User: Which surface does this minibinder cover? Its target is a cupin type-2 domain-containing protein from Streptosporangiaceae, possibly a single domain of it.

Target: MTVSKGVDAPAIEFDGVTFRPLAVPSRGTKELAVWRAELPPGRTGAEHTVTREEVLLVVKGTVSGVIDGEPCVAGPGDVIIFPADTVGQFGNASHTEPVEFVCCTSAGVQGLVGDEKITPPWSV

Starting binder: GLEEMEEFIEELEEYIEEEEKEGSLTPLRKLFFKLYLQAVKQLVPQPKKAKNSKNSEESKQKMLNRAQATFEVIVEQVERLKEKHEKAKKQ

This is the structural model for those sequences.
């Protein structure tokens, strides 16, 4: 597969966030995992740690977040850099507009939420 | 393959139901078990009305082959979660 069609990507719902795998091992990559995430108005995602560096390219709306206690804000075209082994939480403070971003990271990434380490199904 | 995925779905649904009935699942573990259940269900192809079945059959086989690797990762994650959950119940 040389082109992953976004319209064919399954939607995986987790904690009010919609994840769509785009370029992940099940869709033809070997080293990278790329997915789209959508946060409806007012949604804040789960606080978590990642085992591999992630970047979040904002496509629509404004992401508000915190990484290891440092606040960050990113709009369309901006990239948030989320280092491995840091604690992050990203949300959408708008009451009217959804947020969309594309996450890029290494295949094999795992997330830590509370005591649970998981492999996100949208990353495989 | 496909039969293996469907059996896993049924077994996981039964496991979640039994553990919920016992009241032993934490909210976070229940959330992750249900997340992986959703993910496996999405790997199982749902036939559409395909008029050109020859191309559809080849495309379907390629999708199933790619889904097998994802399925194996999900099975590993679910087994790890079950193991952790069962250990916590014994304490």
């Amino acid at each position: 597969m040389t082109v992953s069609k976004g319209v064919d990507a399954p939607a995986i719902e987790f904690d009010g966030v919609t994840f769509r795998p785009l370029a992940v091992p099940s869709r033809g990559t070997k080293e990278l995992a790329v997915w789209r995430a959508e946060l409806p108005p007012g949604r804040t995602g789960a606080e978590h740690t990642v085992t591999r560096e992630e970047v979040l390219l904002v496509v629509k709306g404004t992401v508000s977040g915190v990484i290891d206690g440092e606040p960050c804000v990113a709009g369309p075209g901006d990239v948030i850099i989320f280092p491995a082994d840091t604690v992050g939480q990203f949300g959408n403070a708008s009451h009217t507009e959804p947020v969309e971003f594309v996450c890029c990271t290494s295949a094999g990434v795992q997330g830590l939420v509370g005591d649970e380490k998981i492999t996100p199904p949208w990353s495989v | 393959g496909l039969e293996e995925m469907e059996e896993f779905i049924e077994e996981l649904e039964e496991y979640i139901e039994e553990e919920e009935k016992e009241g032993s699942l934490t909210p976070l573990r229940k959330l992750f078990f249900k997340l992986y259940l959703q993910a496996v269900k999405q790997l199982v192809p749902q036939p559409k009305k395909a008029k050109n079945s020859k191309n559809s059959e080849e495309s379907k086989q390629k999708m199933l082959n790619r889904a097998q690797a994802t399925f194996e990762v999900i099975v590993e994650q679910v087994e790890r979660l079950k193991e952790k959950h069962e250990k916590a119940k014994k304490q």

Reply: It mainly covers the target's strand around I12 and F14 and the C-terminal stretch from V113 to V124. There, nonpolar F14, I118, P121 and W122 lie near acidic D115 and E116. The binder meets this surface with helices 2 and 4. All structures and binding outcomes here are computed predictions, with no assay behind them.

User: The first trial changes F to I at position 32, in helix 2, where the ring touches target F14, V113, E116 and I118. What happens?

Reply: Predicted affinity rises sharply. Binder I32 touches only target E116 and I118, so the contacts don't explain the gain, though a compact side chain may seat the helix better. This becomes the best design so far, and later trials build on it.

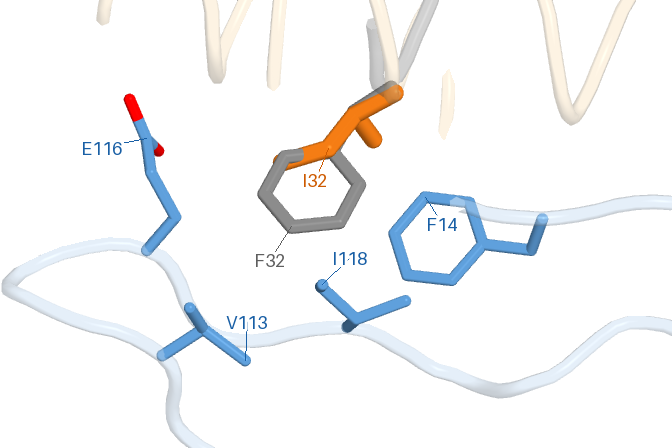
F to I at position 32 beside target F14, V113, E116 and I118, with the old side chain gray, the new one orange and target residues blue. Throughout, dashed lines are the polar contacts of just the one model drawn; the description keeps to bonds found in a majority of the models.

User: What about I to V at position 32 with Y to R at position 36? Binder I32 meets target E116 and I118, while Y36 lies against P121 and hydrogen-bonds to the T119 backbone.

Reply: Predicted affinity is far lower, and the binder cannot be placed reliably. Shortening one nonpolar side chain and trading a ring for a charge could each weaken the packing.

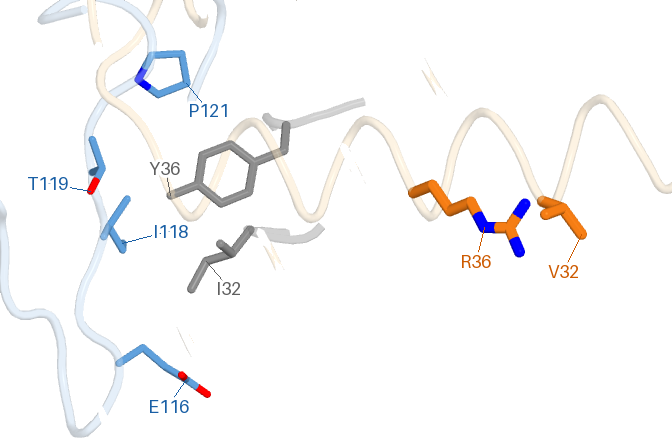
I to V at position 32 and Y to R at position 36, overlaid on the earlier pose near target E116, I118, T119 and P121.

User: And L to Y at position 31? That leucine contacts target F14 and D15.

Reply: Predicted affinity is about level, so the change is not adopted. Tyrosine keeps those contacts and hydrogen-bonds to D15, perhaps gaining little because water already satisfies that carboxylate.

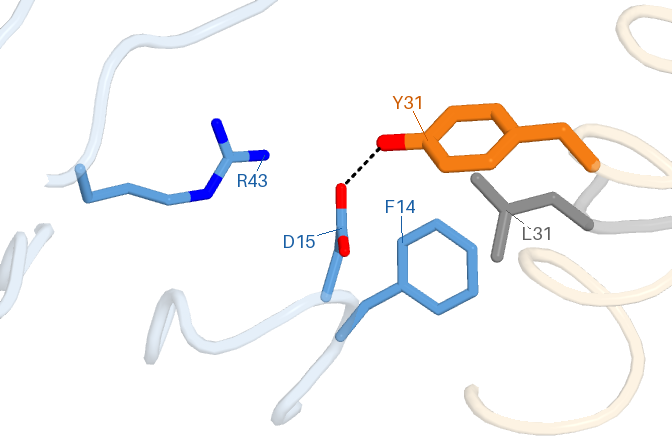
L to Y at position 31, with target F14, D15 and R43.

User: Next come L to M at position 31 and L to R at position 35. Binder L31 touches target F14 and D15, and L35 sits against F14, P121 and W122.

Reply: Predicted affinity falls steeply, with no trustworthy bound arrangement. Burying arginine's charge in a nonpolar patch is a plausible cause, but the changes aren't separated.

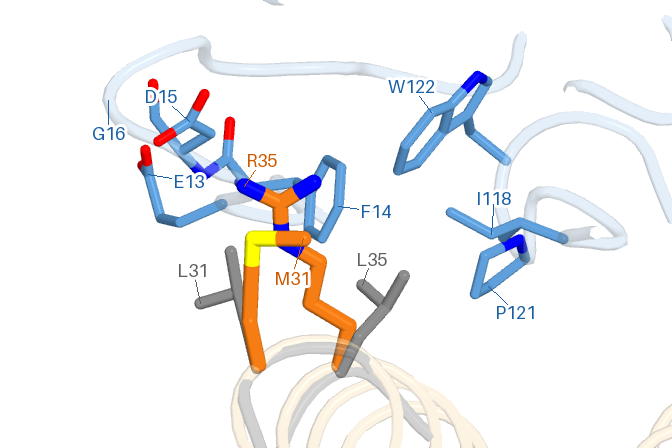
L to R at position 35 and L to M at position 31, overlaid on the earlier pose near target F14, D15, P121 and W122.

User: What does that same patch make of L to F at position 35?

Reply: Predicted affinity is much lower. The ring keeps leucine's partners and reaches target I118, but binder Y36 loses touch with target P121. Extra bulk probably displaces the helix.

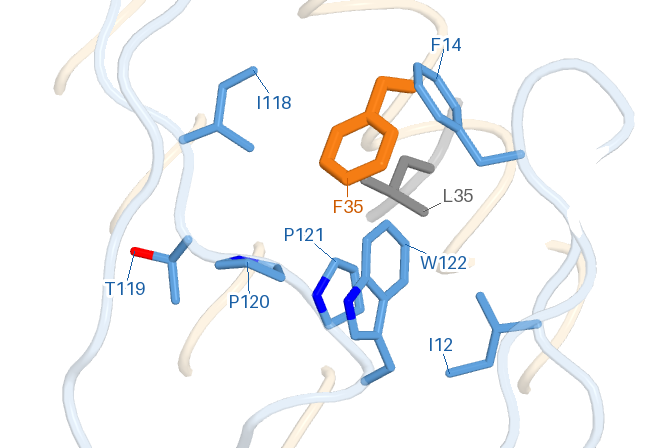
L to F at position 35, among target F14, I118, P121 and W122.

User: How about L to Y at position 28, where leucine rests against target V113 and E116?

Reply: There is a large fall in predicted affinity. Tyrosine touches the same residues, so the contacts offer no clear reason; its rigid ring may fit less comfortably.

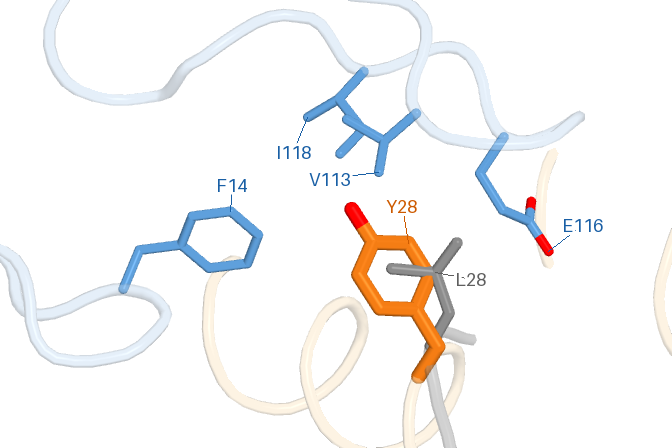
L to Y at position 28, near target V113, E116 and I118.

User: And replacing that leucine with something smaller, L to A at position 28?

Reply: Predicted affinity falls. Alanine still meets target E116 but no longer reaches V113, suggesting that leucine's length provides useful nonpolar contact.

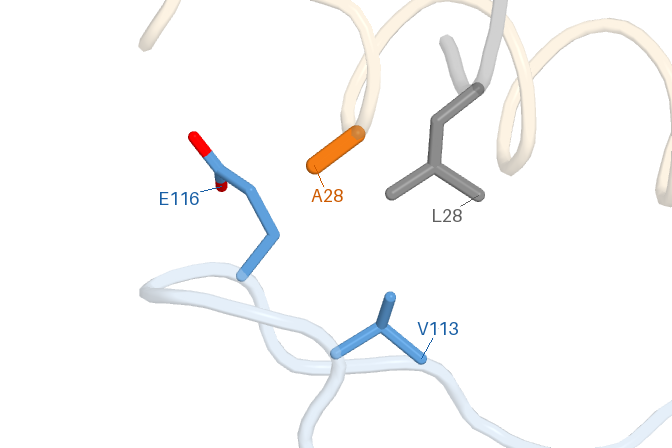
L to A at position 28, with target V113 and E116.

User: Suppose L to Y at position 31 comes with R to K at position 66. Binder L31 contacts target F14 and D15, and R66, in helix 4, contacts S26.

Reply: The pair has lower predicted affinity. Tyrosine again bonds to target D15, while lysine sits near target R27, another positive charge. Since tyrosine alone makes little difference, the lysine is the likelier cause, possibly through repulsion.

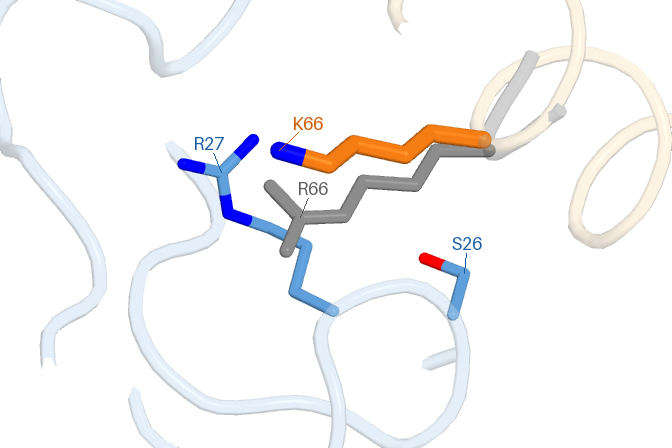
R to K at position 66 near target S26 and R27, with the old binder overlaid on the new pose.

User: Also in helix 4, what of Q to N at position 77 with K to Y at position 84? Binder Q77 touches and hydrogen-bonds to target T119. K84 bonds to the D115 backbone and forms a salt bridge with E116.

Reply: Predicted affinity falls. Asparagine retains a hydrogen bond to T119 but loses the packing, and tyrosine only grazes D115 and E116. Either the shorter reach or the missing positive charge could be responsible.

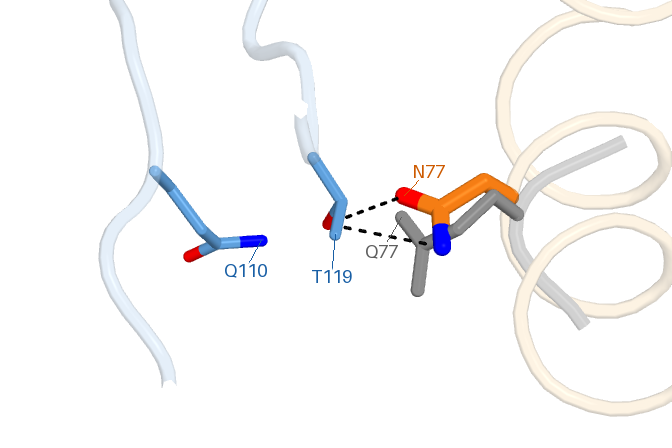
Q to N at position 77, with target Q110 and T119.

User: Now take L to E at position 31 and I to P at position 32. The leucine meets target F14 and D15, the isoleucine E116 and I118.

Reply: Predicted affinity is far lower. Glutamate hardly reaches F14, proline keeps only I118, and binder L28 loses target E116. Proline tends to disrupt helices, which makes it a suspect, though this trial doesn't isolate it.

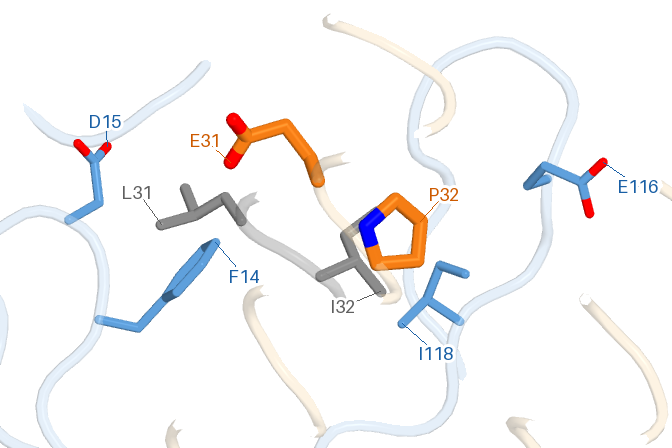
L to E at position 31 and I to P at position 32, with target F14, D15, E116 and I118.

User: What about L to F at position 28 plus R to K at position 66? The original residues touch target V113 and E116, and S26, respectively.

Reply: Together they lower predicted affinity greatly. Phenylalanine adds contact with target I118, while lysine only brushes S26. Both changes resemble earlier setbacks, so both may contribute.

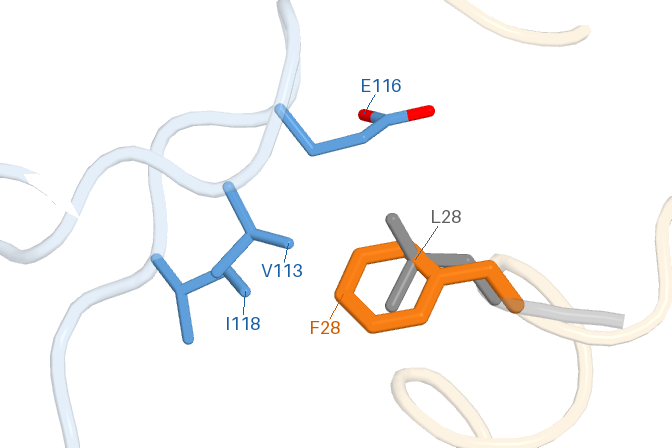
L to F at position 28, beside target V113, E116 and I118.

User: The next trial pairs L to W at position 35 with Q to M at position 42. Binder L35 contacts target F14, P121 and W122, and Q42 hydrogen-bonds to the A11 backbone.

Reply: Predicted affinity falls a long way. Tryptophan also reaches target I118, methionine meets P10 and I12, and binder Q38 loses its bond to the target's E13 backbone. Crowding at position 35 would fit the phenylalanine result, although methionine's share is unknown.

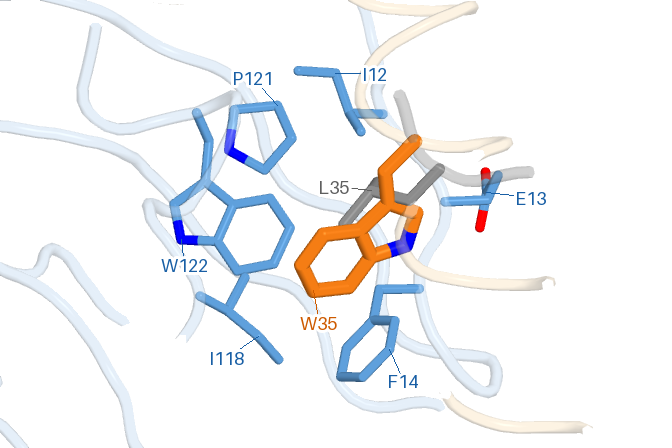
L to W at position 35, among target F14, I118, P121 and W122.

User: And A to I at position 39 with K to L at position 84? The alanine sits against target P121, and the lysine engages D115 and E116.

Reply: Predicted affinity is much lower, and no dependable pose emerges. Isoleucine may be too large for alanine's space, and leucine cannot make lysine's polar bonds. Either could matter.

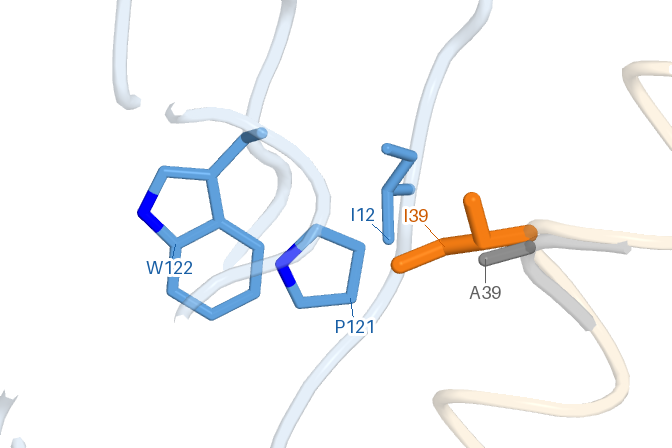
A to I at position 39, overlaid on the earlier pose near target I12, P121 and W122.

User: What happens with L to E at position 31 and Q to L at position 42? Binder L31 touches target F14 and D15, and Q42 bonds to the A11 backbone.

Reply: Predicted affinity rises, making this the best design so far, and both changes carry forward. Glutamate makes only glancing contact with F14, while the new leucine lies against target P10. Covering that nonpolar ring may be worth more than an exposed hydrogen bond, but neither change can be credited alone.

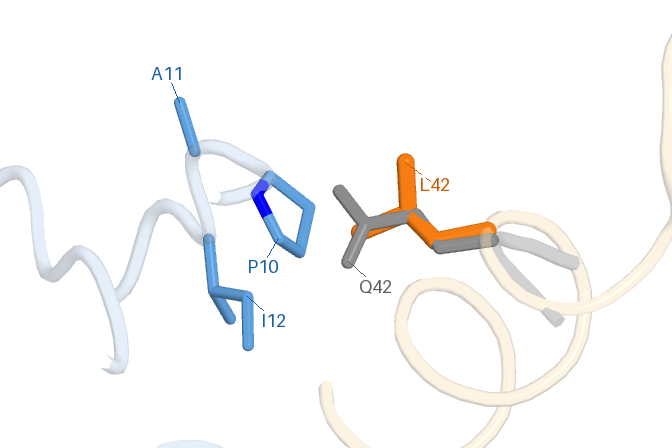
Q to L at position 42, with target P10, A11 and I12.

User: From there, what about E to A at position 14 and L to V at position 42? Binder E14, in helix 1, has no lasting target contact, and L42 touches target P10.

Reply: Predicted affinity is essentially unchanged, and neither change is kept. Alanine also stays clear of the target, and valine still meets P10, so a smaller nonpolar side chain seems adequate there.

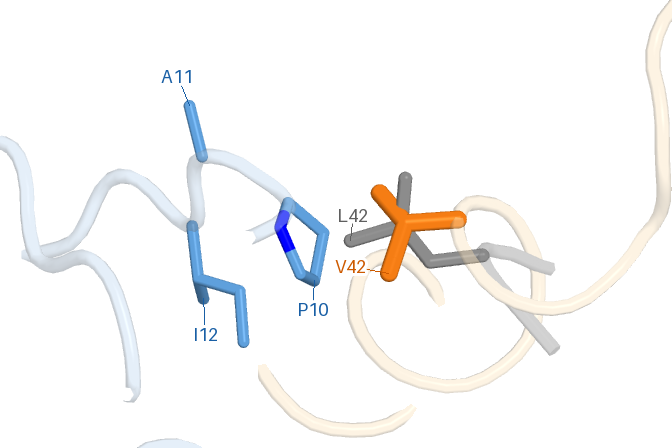
L to V at position 42, with target P10, A11 and I12.

User: How does L to K at position 81 fare? This helix 4 leucine just skims target E116.

Reply: Predicted affinity is lower. The new lysine forms a salt bridge with E116 and bonds to the target's K117 backbone, but binder K84 loses its own bridge to E116. The lysines appear to compete for that partner.

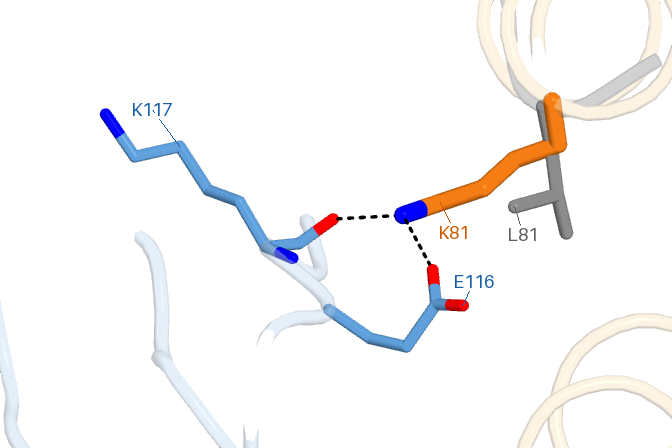
L to K at position 81, with target E116 and K117.

User: And Y to W at position 36, where tyrosine contacts target P121 and bonds to the T119 backbone?

Reply: Predicted affinity falls sharply. Tryptophan touches both residues but loses the hydrogen bond, suggesting that tyrosine's hydroxyl provides an anchor that a larger ring cannot replace.

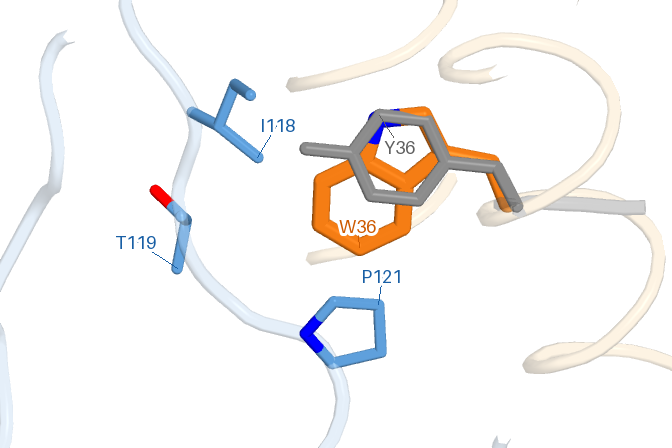
Y to W at position 36, with target I118, T119 and P121.

User: What about R to N at position 29 with L to W at position 42? The arginine forms a salt bridge with target E116, and the leucine touches P10.

Reply: Predicted affinity ends up far lower. Asparagine scarcely reaches E116, while tryptophan still meets P10. The lost salt bridge, the added bulk or both may be to blame.

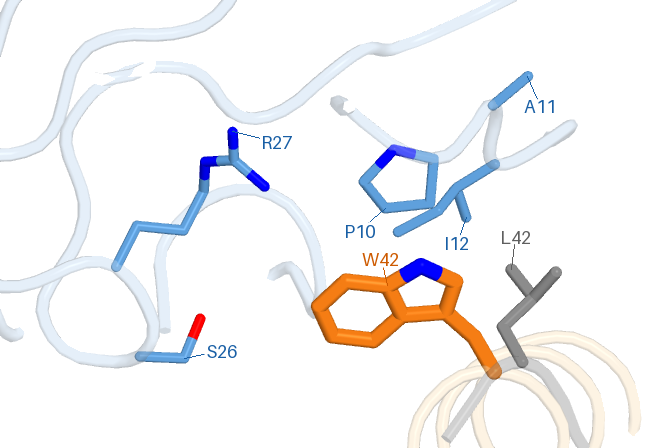
L to W at position 42, near target P10, A11, I12, S26 and R27.

User: Which design is best overall, and what does this target want?

Reply: The best combines F to I at position 32, L to E at position 31 and Q to L at position 42. Its predicted affinity is far higher than the starting design's, and its interface is modelled with confidence.

Final binder: GLEEMEEFIEELEEYIEEEEKEGSLTPLRKEIFKLYLQAVKLLVPQPKKAKNSKNSEESKQKMLNRAQATFEVIVEQVERLKEKHEKAKKQ

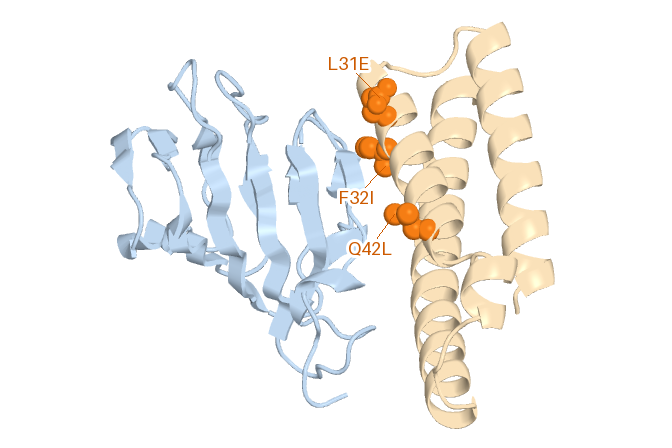
The final complex, with the target pale blue, the binder pale orange and side chains that differ from the start as orange spheres.

The predictions favor moderately sized aliphatic side chains along binder helix 2: L28 against target V113, I32 against I118, and L35 against F14, P121 and W122. Leucine or valine at position 42 can cover target P10, while position 31 accepts varied chemistry.

They also favor binder Y36, bonded to the target's T119 backbone. Less certainly, because the evidence comes from paired changes, they support small A39 beside target P121, Q77 at T119, R66 near S26, and positive R29 and K84 at E116.

The changes to avoid are aromatic rings at binder positions 28, 32 and 35, alanine at 28, tryptophan at 36 and a competing lysine at 81. Proline within helix 2 and a charge at position 35 also look risky. On this surface, predicted affinity seems to depend more on fit than on added contacts.